Client: The target is a protein-tyrosine-phosphatase from Gemmatimonadota.

Target sequence: MRLLFVCTGNTCRSPMAEVIARSVAAERGVVELQVSSAGTSAWDGASASDGALLVAMEHGLDLGTHRARPLSRDAVASADLILVMGPHHRERVLALGGEGRTSLLTDFAARSTEGRPVQDPFGGDLEIYRATYEELTQEIARVLDRLVSDGSGGAAGTSGPSSDTPPPRG

Starting binder: MDEEALERIIEALKDERFRKGARRKLERIASKGSPSSNPKLREELSEDAKVILKKIDEVEAALQ

Consultant: All the structures and outcomes here are computed predictions, untested by experiment.

Client: What happens with L26K and N38S?

Consultant: The binder's Leu26 rests against the target's Met57, and its Asn38 hydrogen-bonds to target Asp125 and the Gly123 and Gly124 backbone. The mutant is predicted to bind much more weakly, with no reliable placement on the target. A charged lysine may suit the greasy methionine poorly, though either mutation could be responsible.

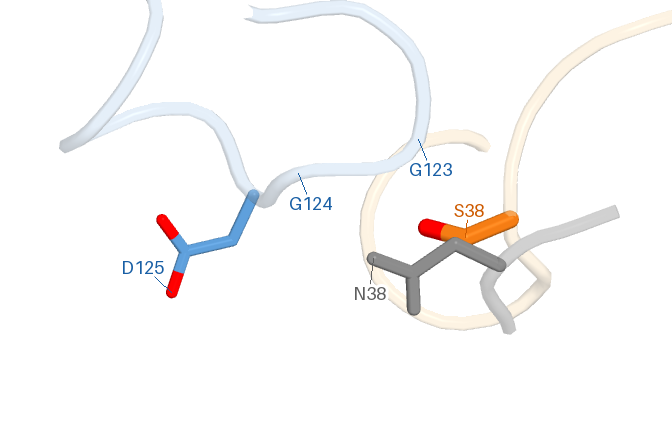
N38S by target Gly123, Gly124 and Asp125, with the old side chain gray, the new one orange and target residues blue. These views use one predicted model apiece and draw its polar contacts as dashes; only those that persist from model to model count as bonds in the text.

Client: And I9V with A49V?

Consultant: Ile9, in the binder's first helix, lies against target Met57 and Glu58, while Ala49 grazes target Leu54. The pair is predicted to be deleterious. Val9 reaches only Glu58, Val49 makes no lasting contact, and binder Leu41 loses target Tyr129. Thinner hydrophobic packing may be the cost.

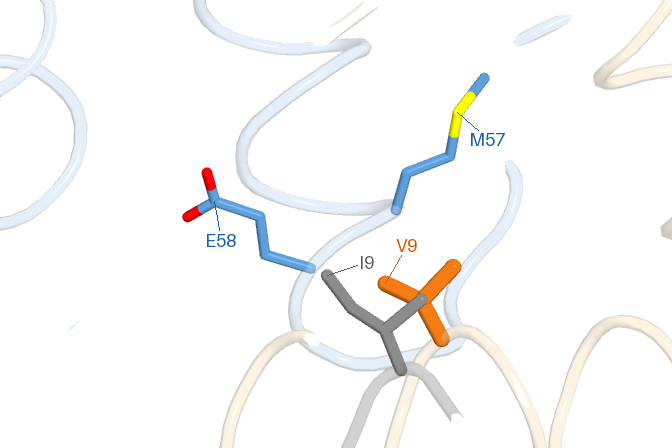
I9V beside target Met57 and Glu58.

Client: What about K25F, N38S and E43R?

Consultant: Lys25, in the second helix, only brushes target Gly64. Asn38 has its hydrogen bonds to the target's glycine loop, and Glu43 has no regular partner. This mutant is predicted to bind much more tightly and becomes the parent. Phe25 lies across target Asp50, Leu53, Leu54 and Met57, whereas Ser38 just skims the glycines and Arg43 stays free. The ring covering a largely nonpolar patch is the likeliest cause, although it isn't tested alone.

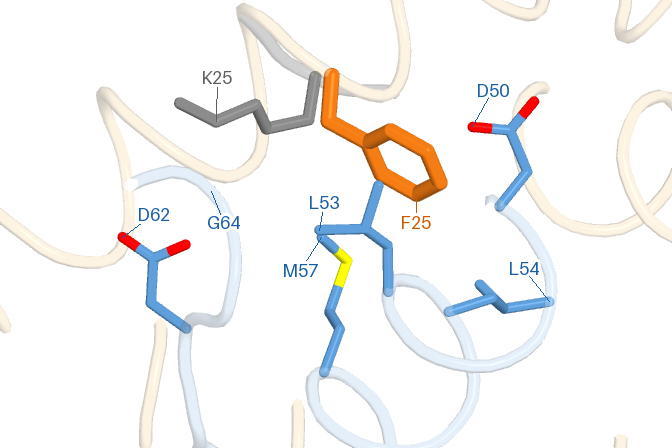
K25F with target Asp50, Leu53, Leu54, Met57, Asp62 and Gly64.

Client: How do R8L, F18A and F25L fare?

Consultant: Arg8 hydrogen-bonds to the target's Glu58 backbone and leans on His59. Phe18 covers target Met57 and the Gly60 to Asp62 loop, and Phe25 covers the Leu54 patch. The prediction is strongly deleterious, and no dependable complex emerges. Removing both rings probably strips away too much buried surface.

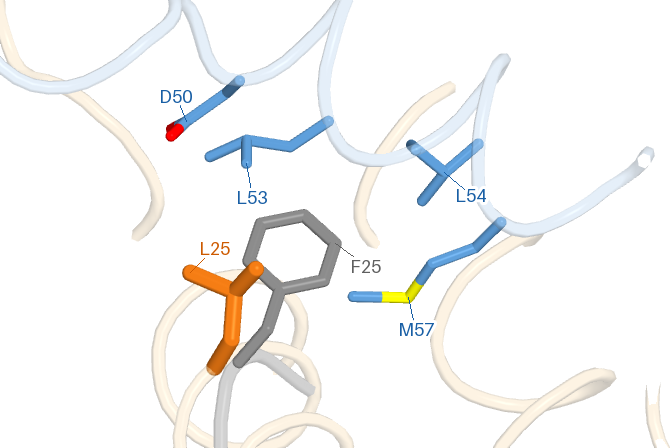
F25L with target Asp50, Leu53, Leu54 and Met57.

Client: What do A22V and I52P do?

Consultant: Binder Ala22 and Ile52 both touch target Met57. Predicted binding is far weaker, and the binder's position becomes uncertain. Proline lacks the backbone hydrogen a helix needs and may distort the third helix, while valine may crowd Met57.

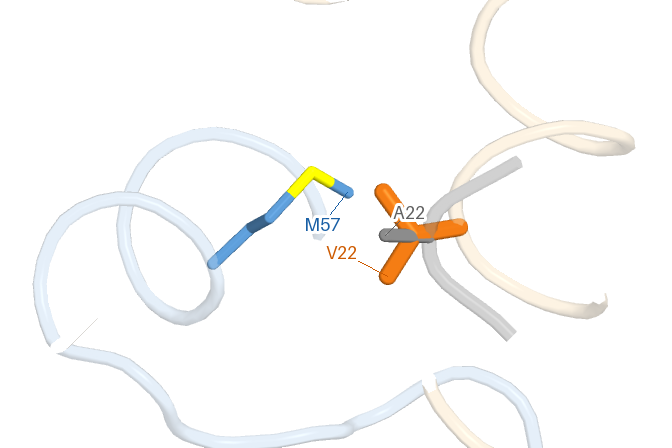
A22V next to target Met57.

Client: Suppose we take F18Y, E44Q and D48L.

Consultant: Phe18 sits on the target's Met57 and the following loop. Glu44 contacts target Leu126 and bonds to its backbone, close to the similarly charged Asp125. Asp48 touches target Leu54 and forms a salt bridge with Arg130, but lies near the negative Glu58. The set is predicted to be neutral, so the parent stays. Tyr18 bonds to the Met57 backbone, Gln44 keeps Leu126 and adds a bond to Glu127, and Leu48 retains Leu54. Relief from repulsion may offset the lost salt bridge.

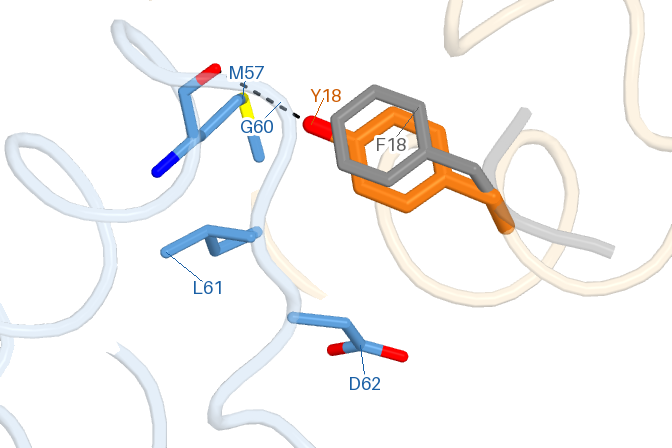
F18Y with target Met57, Gly60, Leu61 and Asp62.

Client: What of R28W, E44I and L45F?

Consultant: Arg28 forms a salt bridge with target Asp50, Glu44 holds the Leu126 backbone, and Leu45 fits against target Asp50 and Leu54. Much weaker binding is predicted. The binder docks differently, with none of the new side chains in steady contact. Lost polar anchors and extra bulk could both contribute.

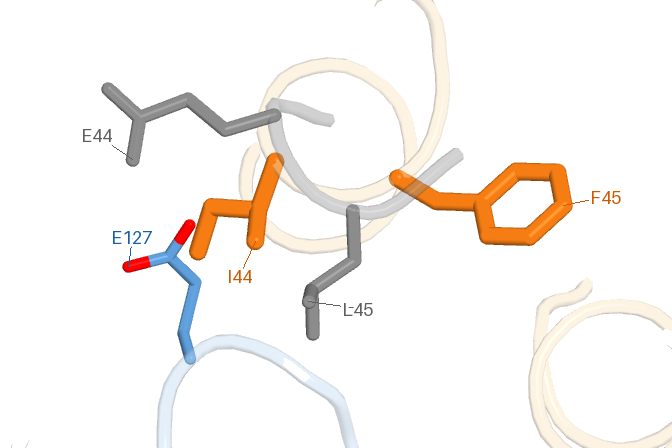
E44I and L45F near target Glu127, with the old binder overlaid on the new pose.

Client: And E44F with L45Y?

Consultant: These again replace the binder's contacts with target Leu126, Asp50 and Leu54. They are predicted to be highly deleterious, leaving no trustworthy binding mode. Adjacent rings may not fit, and phenylalanine's side chain cannot hydrogen-bond to the Leu126 backbone.

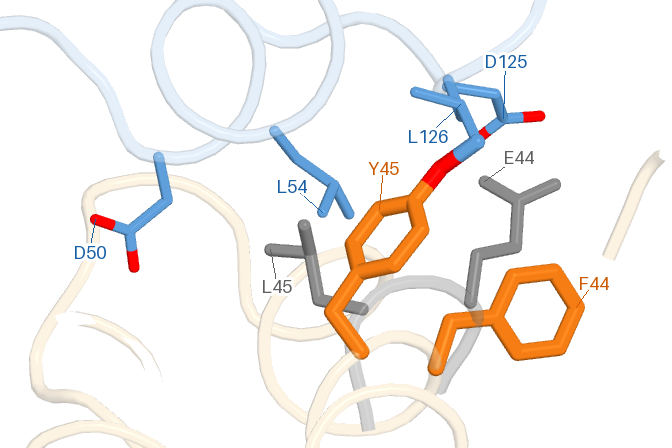
L45Y and E44F with target Asp50, Leu54, Asp125 and Leu126.

Client: How about R28H and S38L?

Consultant: Arg28 pairs with target Asp50, and Ser38, in a binder loop, skims Gly123 and Gly124. The mutant is predicted to bind far more weakly. Leu38 settles on Gly123, but His28 loses Asp50, and binder Arg8 lets go of the Glu58 backbone. Histidine, shorter and mostly uncharged, is probably a poor substitute in a salt bridge.

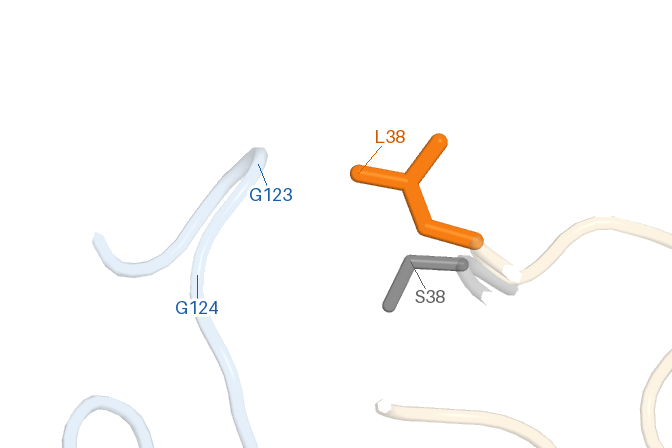
S38L beside target Gly123 and Gly124.

Client: What follows from A22S, S34A and L41T?

Consultant: Ala22 touches target Met57, Ser34 hydrogen-bonds to Asp50, and Leu41 nestles against Asp125, Leu126 and Tyr129. Here the predicted effect is strongly deleterious. Ser22 and Ala34 hardly reach their partners. Thr41 bonds to Asp125, as does Ser38, but misses Tyr129, and binder Lys40 loses its Asp125 salt bridge. The new bonds apparently cannot repay those losses.

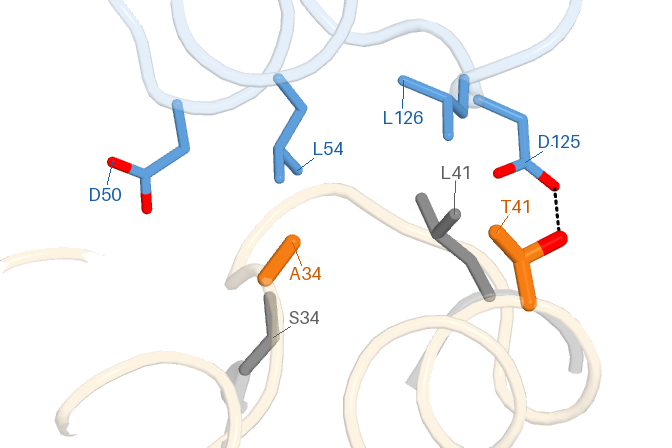
L41T and S34A with target Asp50, Leu54, Asp125 and Leu126, the old binder overlaid on the new pose.

Client: Take L26I, E44M and L45Q.

Consultant: Leu26 meets target Met57, Glu44 meets Leu126, and Leu45 meets Asp50 and Leu54. Binding is predicted to weaken greatly. Ile26 and Gln45 keep those partners, but Met44 trades Leu126 for Asp125, and binder Phe25 and Asp48 both come off Leu54. A polar glutamine may unsettle this hydrophobic cluster.

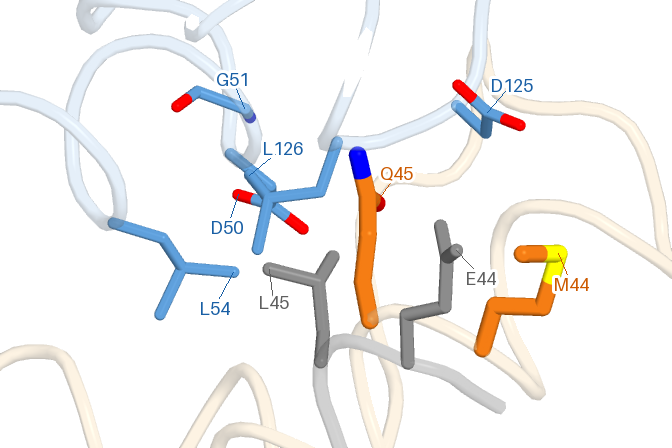
L45Q and E44M with target Asp50, Gly51, Leu54, Asp125 and Leu126.

Client: Where do L41E, E44Q and I52L lead?

Consultant: Leu41 lies on target Asp125, Leu126 and Tyr129, Glu44 on Leu126, and Ile52 on Met57. The mutant is predicted to bind much more weakly and has no convincing docked position. Gln44 is tolerated in an earlier mutant, so suspicion falls on Glu41, a negative charge on a nonpolar site beside Asp125.

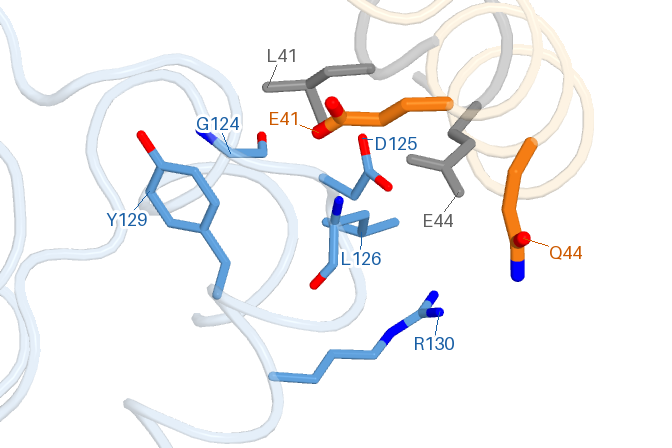
L41E and E44Q with target Gly124, Asp125, Leu126, Tyr129 and Arg130.

Client: What about R8Q, I29L and I52M?

Consultant: Arg8 engages the target's Glu58 backbone and His59, Ile29 touches Asp50, and Ile52 touches Met57. Predicted binding is essentially unchanged, and the parent is kept. Gln8 gives up the backbone bond but stays on His59, while Leu29 and Met52 keep their partners. That bond seems dispensable here.

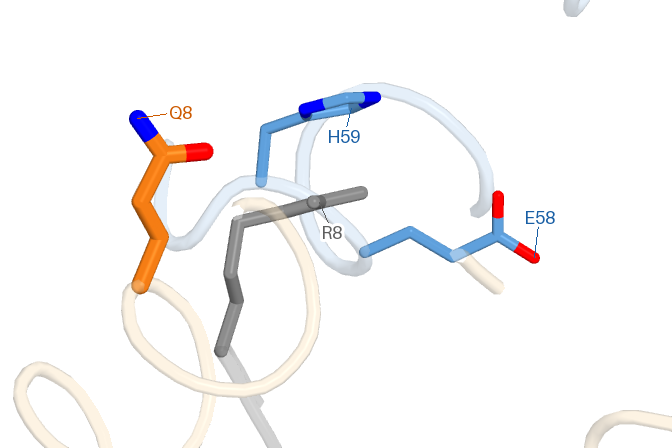
R8Q beside target Glu58 and His59.

Client: And D48Y with K50E?

Consultant: Asp48 sits on target Leu54, between the attracting Arg130 and the repelling Glu58. Binder Lys50 has no stable target contact. The pair is predicted to be beneficial, and this mutant becomes the parent. Tyr48 keeps Leu54 and hydrogen-bonds to both Glu58 and Arg130, plausibly because a hydroxyl can donate and accept. Binder Leu41 gains target Gly51, though Phe18, Ala22 and Ile29 lose some packing. Glu50 makes no steady contact, but an indirect contribution remains possible.

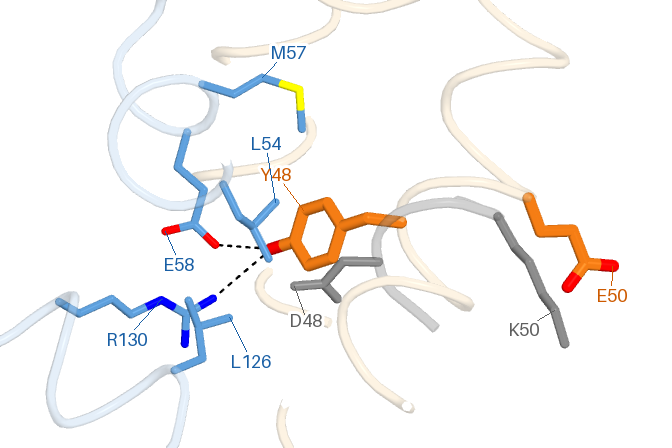
D48Y and K50E with target Leu54, Met57, Glu58, Leu126 and Arg130.

Client: How do A12R and F25M compare?

Consultant: Ala12 grazes target Gly60, and Phe25 spans Asp50, Leu53, Leu54 and Met57. Far weaker binding is predicted. Arg12 gains a bond to the Gly60 backbone, but Met25 holds only Leu53 and Met57. A flexible chain probably covers this patch less well than a flat ring.

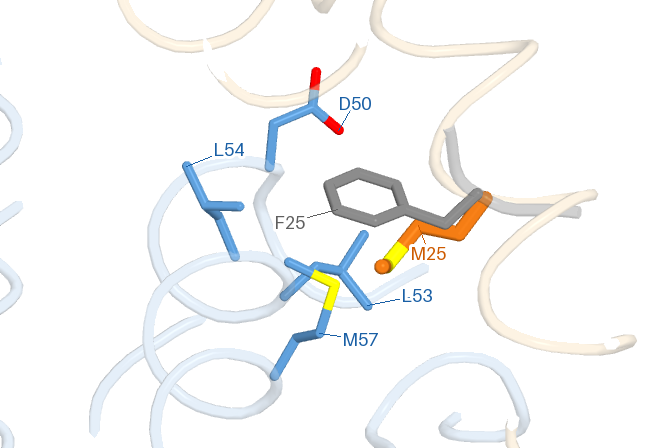
F25M with target Asp50, Leu53, Leu54 and Met57.

Client: What happens with F18L and S38N?

Consultant: Phe18 rests on target Met57, Gly60 and Leu61, and Ser38 lightly touches the Gly123 to Asp125 loop. The predicted effect is neutral, so neither is adopted. Leu18 lies on Gly60 and Asp62, and Asn38 regains its bonds to the glycine backbones, while Tyr48 loses its bond to Glu58. Both positions seem to allow some choice, unless gains and losses simply cancel.

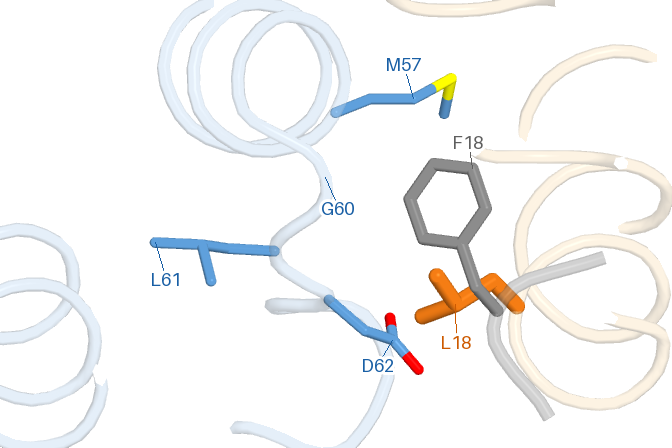
F18L with target Met57, Gly60, Leu61 and Asp62.

Client: And R8N, F25L and Y48F?

Consultant: Arg8 bonds to the target's Glu58 backbone, Phe25 covers the Leu54 patch, and Tyr48 links Glu58 and Arg130. This mutant is predicted to bind more weakly. Asn8 preserves the backbone bond, but Leu25 keeps only Leu53. Phe48 lies against Leu54, Met57 and Glu58 with no hydroxyl for bonding. Either of those last two changes could explain the decline.

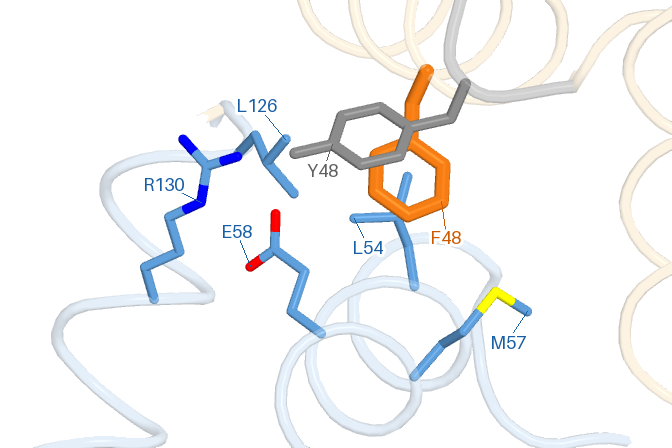
Y48F with target Leu54, Met57, Glu58, Leu126 and Arg130.

Client: What do A5G, I29F and L45F give?

Consultant: Ala5 touches target Glu58, Ile29 brushes Asp50, and Leu45 contacts Asp50 and Leu54. Together they are predicted to be strongly deleterious. Gly5 and Phe29 scarcely meet the target, and Phe45 keeps only Leu54. These small contact changes hardly explain so large a drop; glycine may loosen the helix, or the rings may crowd their neighbors.

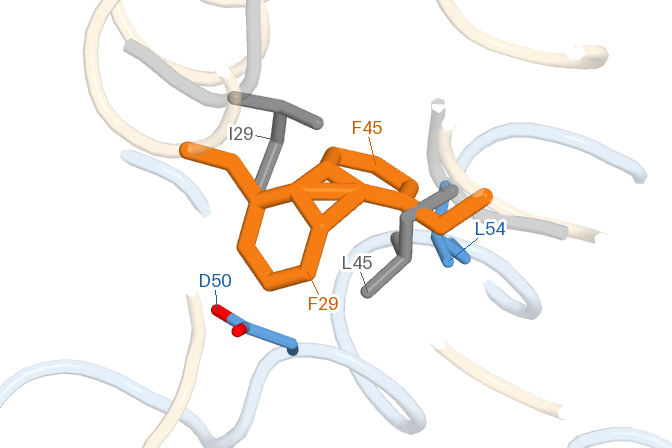
L45F and I29F beside target Asp50 and Leu54.

Client: How about A5N and F25I?

Consultant: Ala5 sits against target Glu58, and Phe25 across Asp50, Leu53, Leu54 and Met57. Weaker binding is predicted. Asn5 only grazes Glu58, and Ile25, like methionine, loses Asp50 and Leu54, again suggesting that the ring's breadth matters.

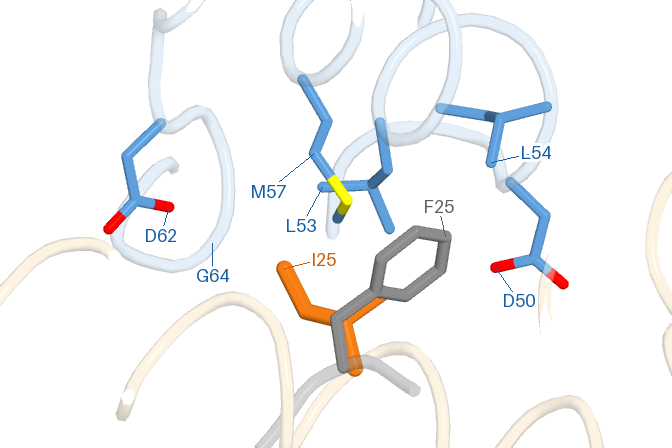
F25I with target Asp50, Leu53, Leu54, Met57, Asp62 and Gly64.

Client: Which design is best overall?

Consultant: The one carrying K25F, N38S, E43R, D48Y and K50E, which is predicted to bind much more tightly than the start, with a confidently modelled interface.

Final sequence: MDEEALERIIEALKDERFRKGARRFLERIASKGSPSSSPKLRRELSEYAEVILKKIDEVEAALQ

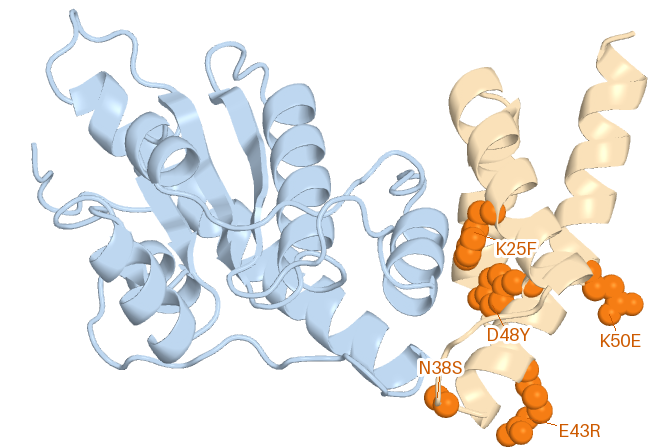
The final complex, with the target pale blue, the binder pale orange and side chains that differ from the start as orange spheres.

Client: So what does this target want from a binder?

Consultant: The predictions favor hydrophobic cover for the target's Leu53, Leu54 and Met57, with phenylalanine at binder position 25, leucine at 45, and nonpolar support from Ile9, Leu26 and a sizeable residue at 18. They also favor Leu41 against target Leu126 and Tyr129. Around that core, the preferred polar partners are Tyr48 for target Glu58 and Arg130, Arg28 and Ser34 for target Asp50, and glutamate or glutamine at 44 by Leu126.

Because the mutations come in groups, individual blame is an inference. Still, the predictions argue against aliphatic replacements at binder position 25, rings or glutamine at 45, nonpolar residues at 44, polar or charged ones at 26 and 41, loss of Arg28, and proline or glycine within the helices.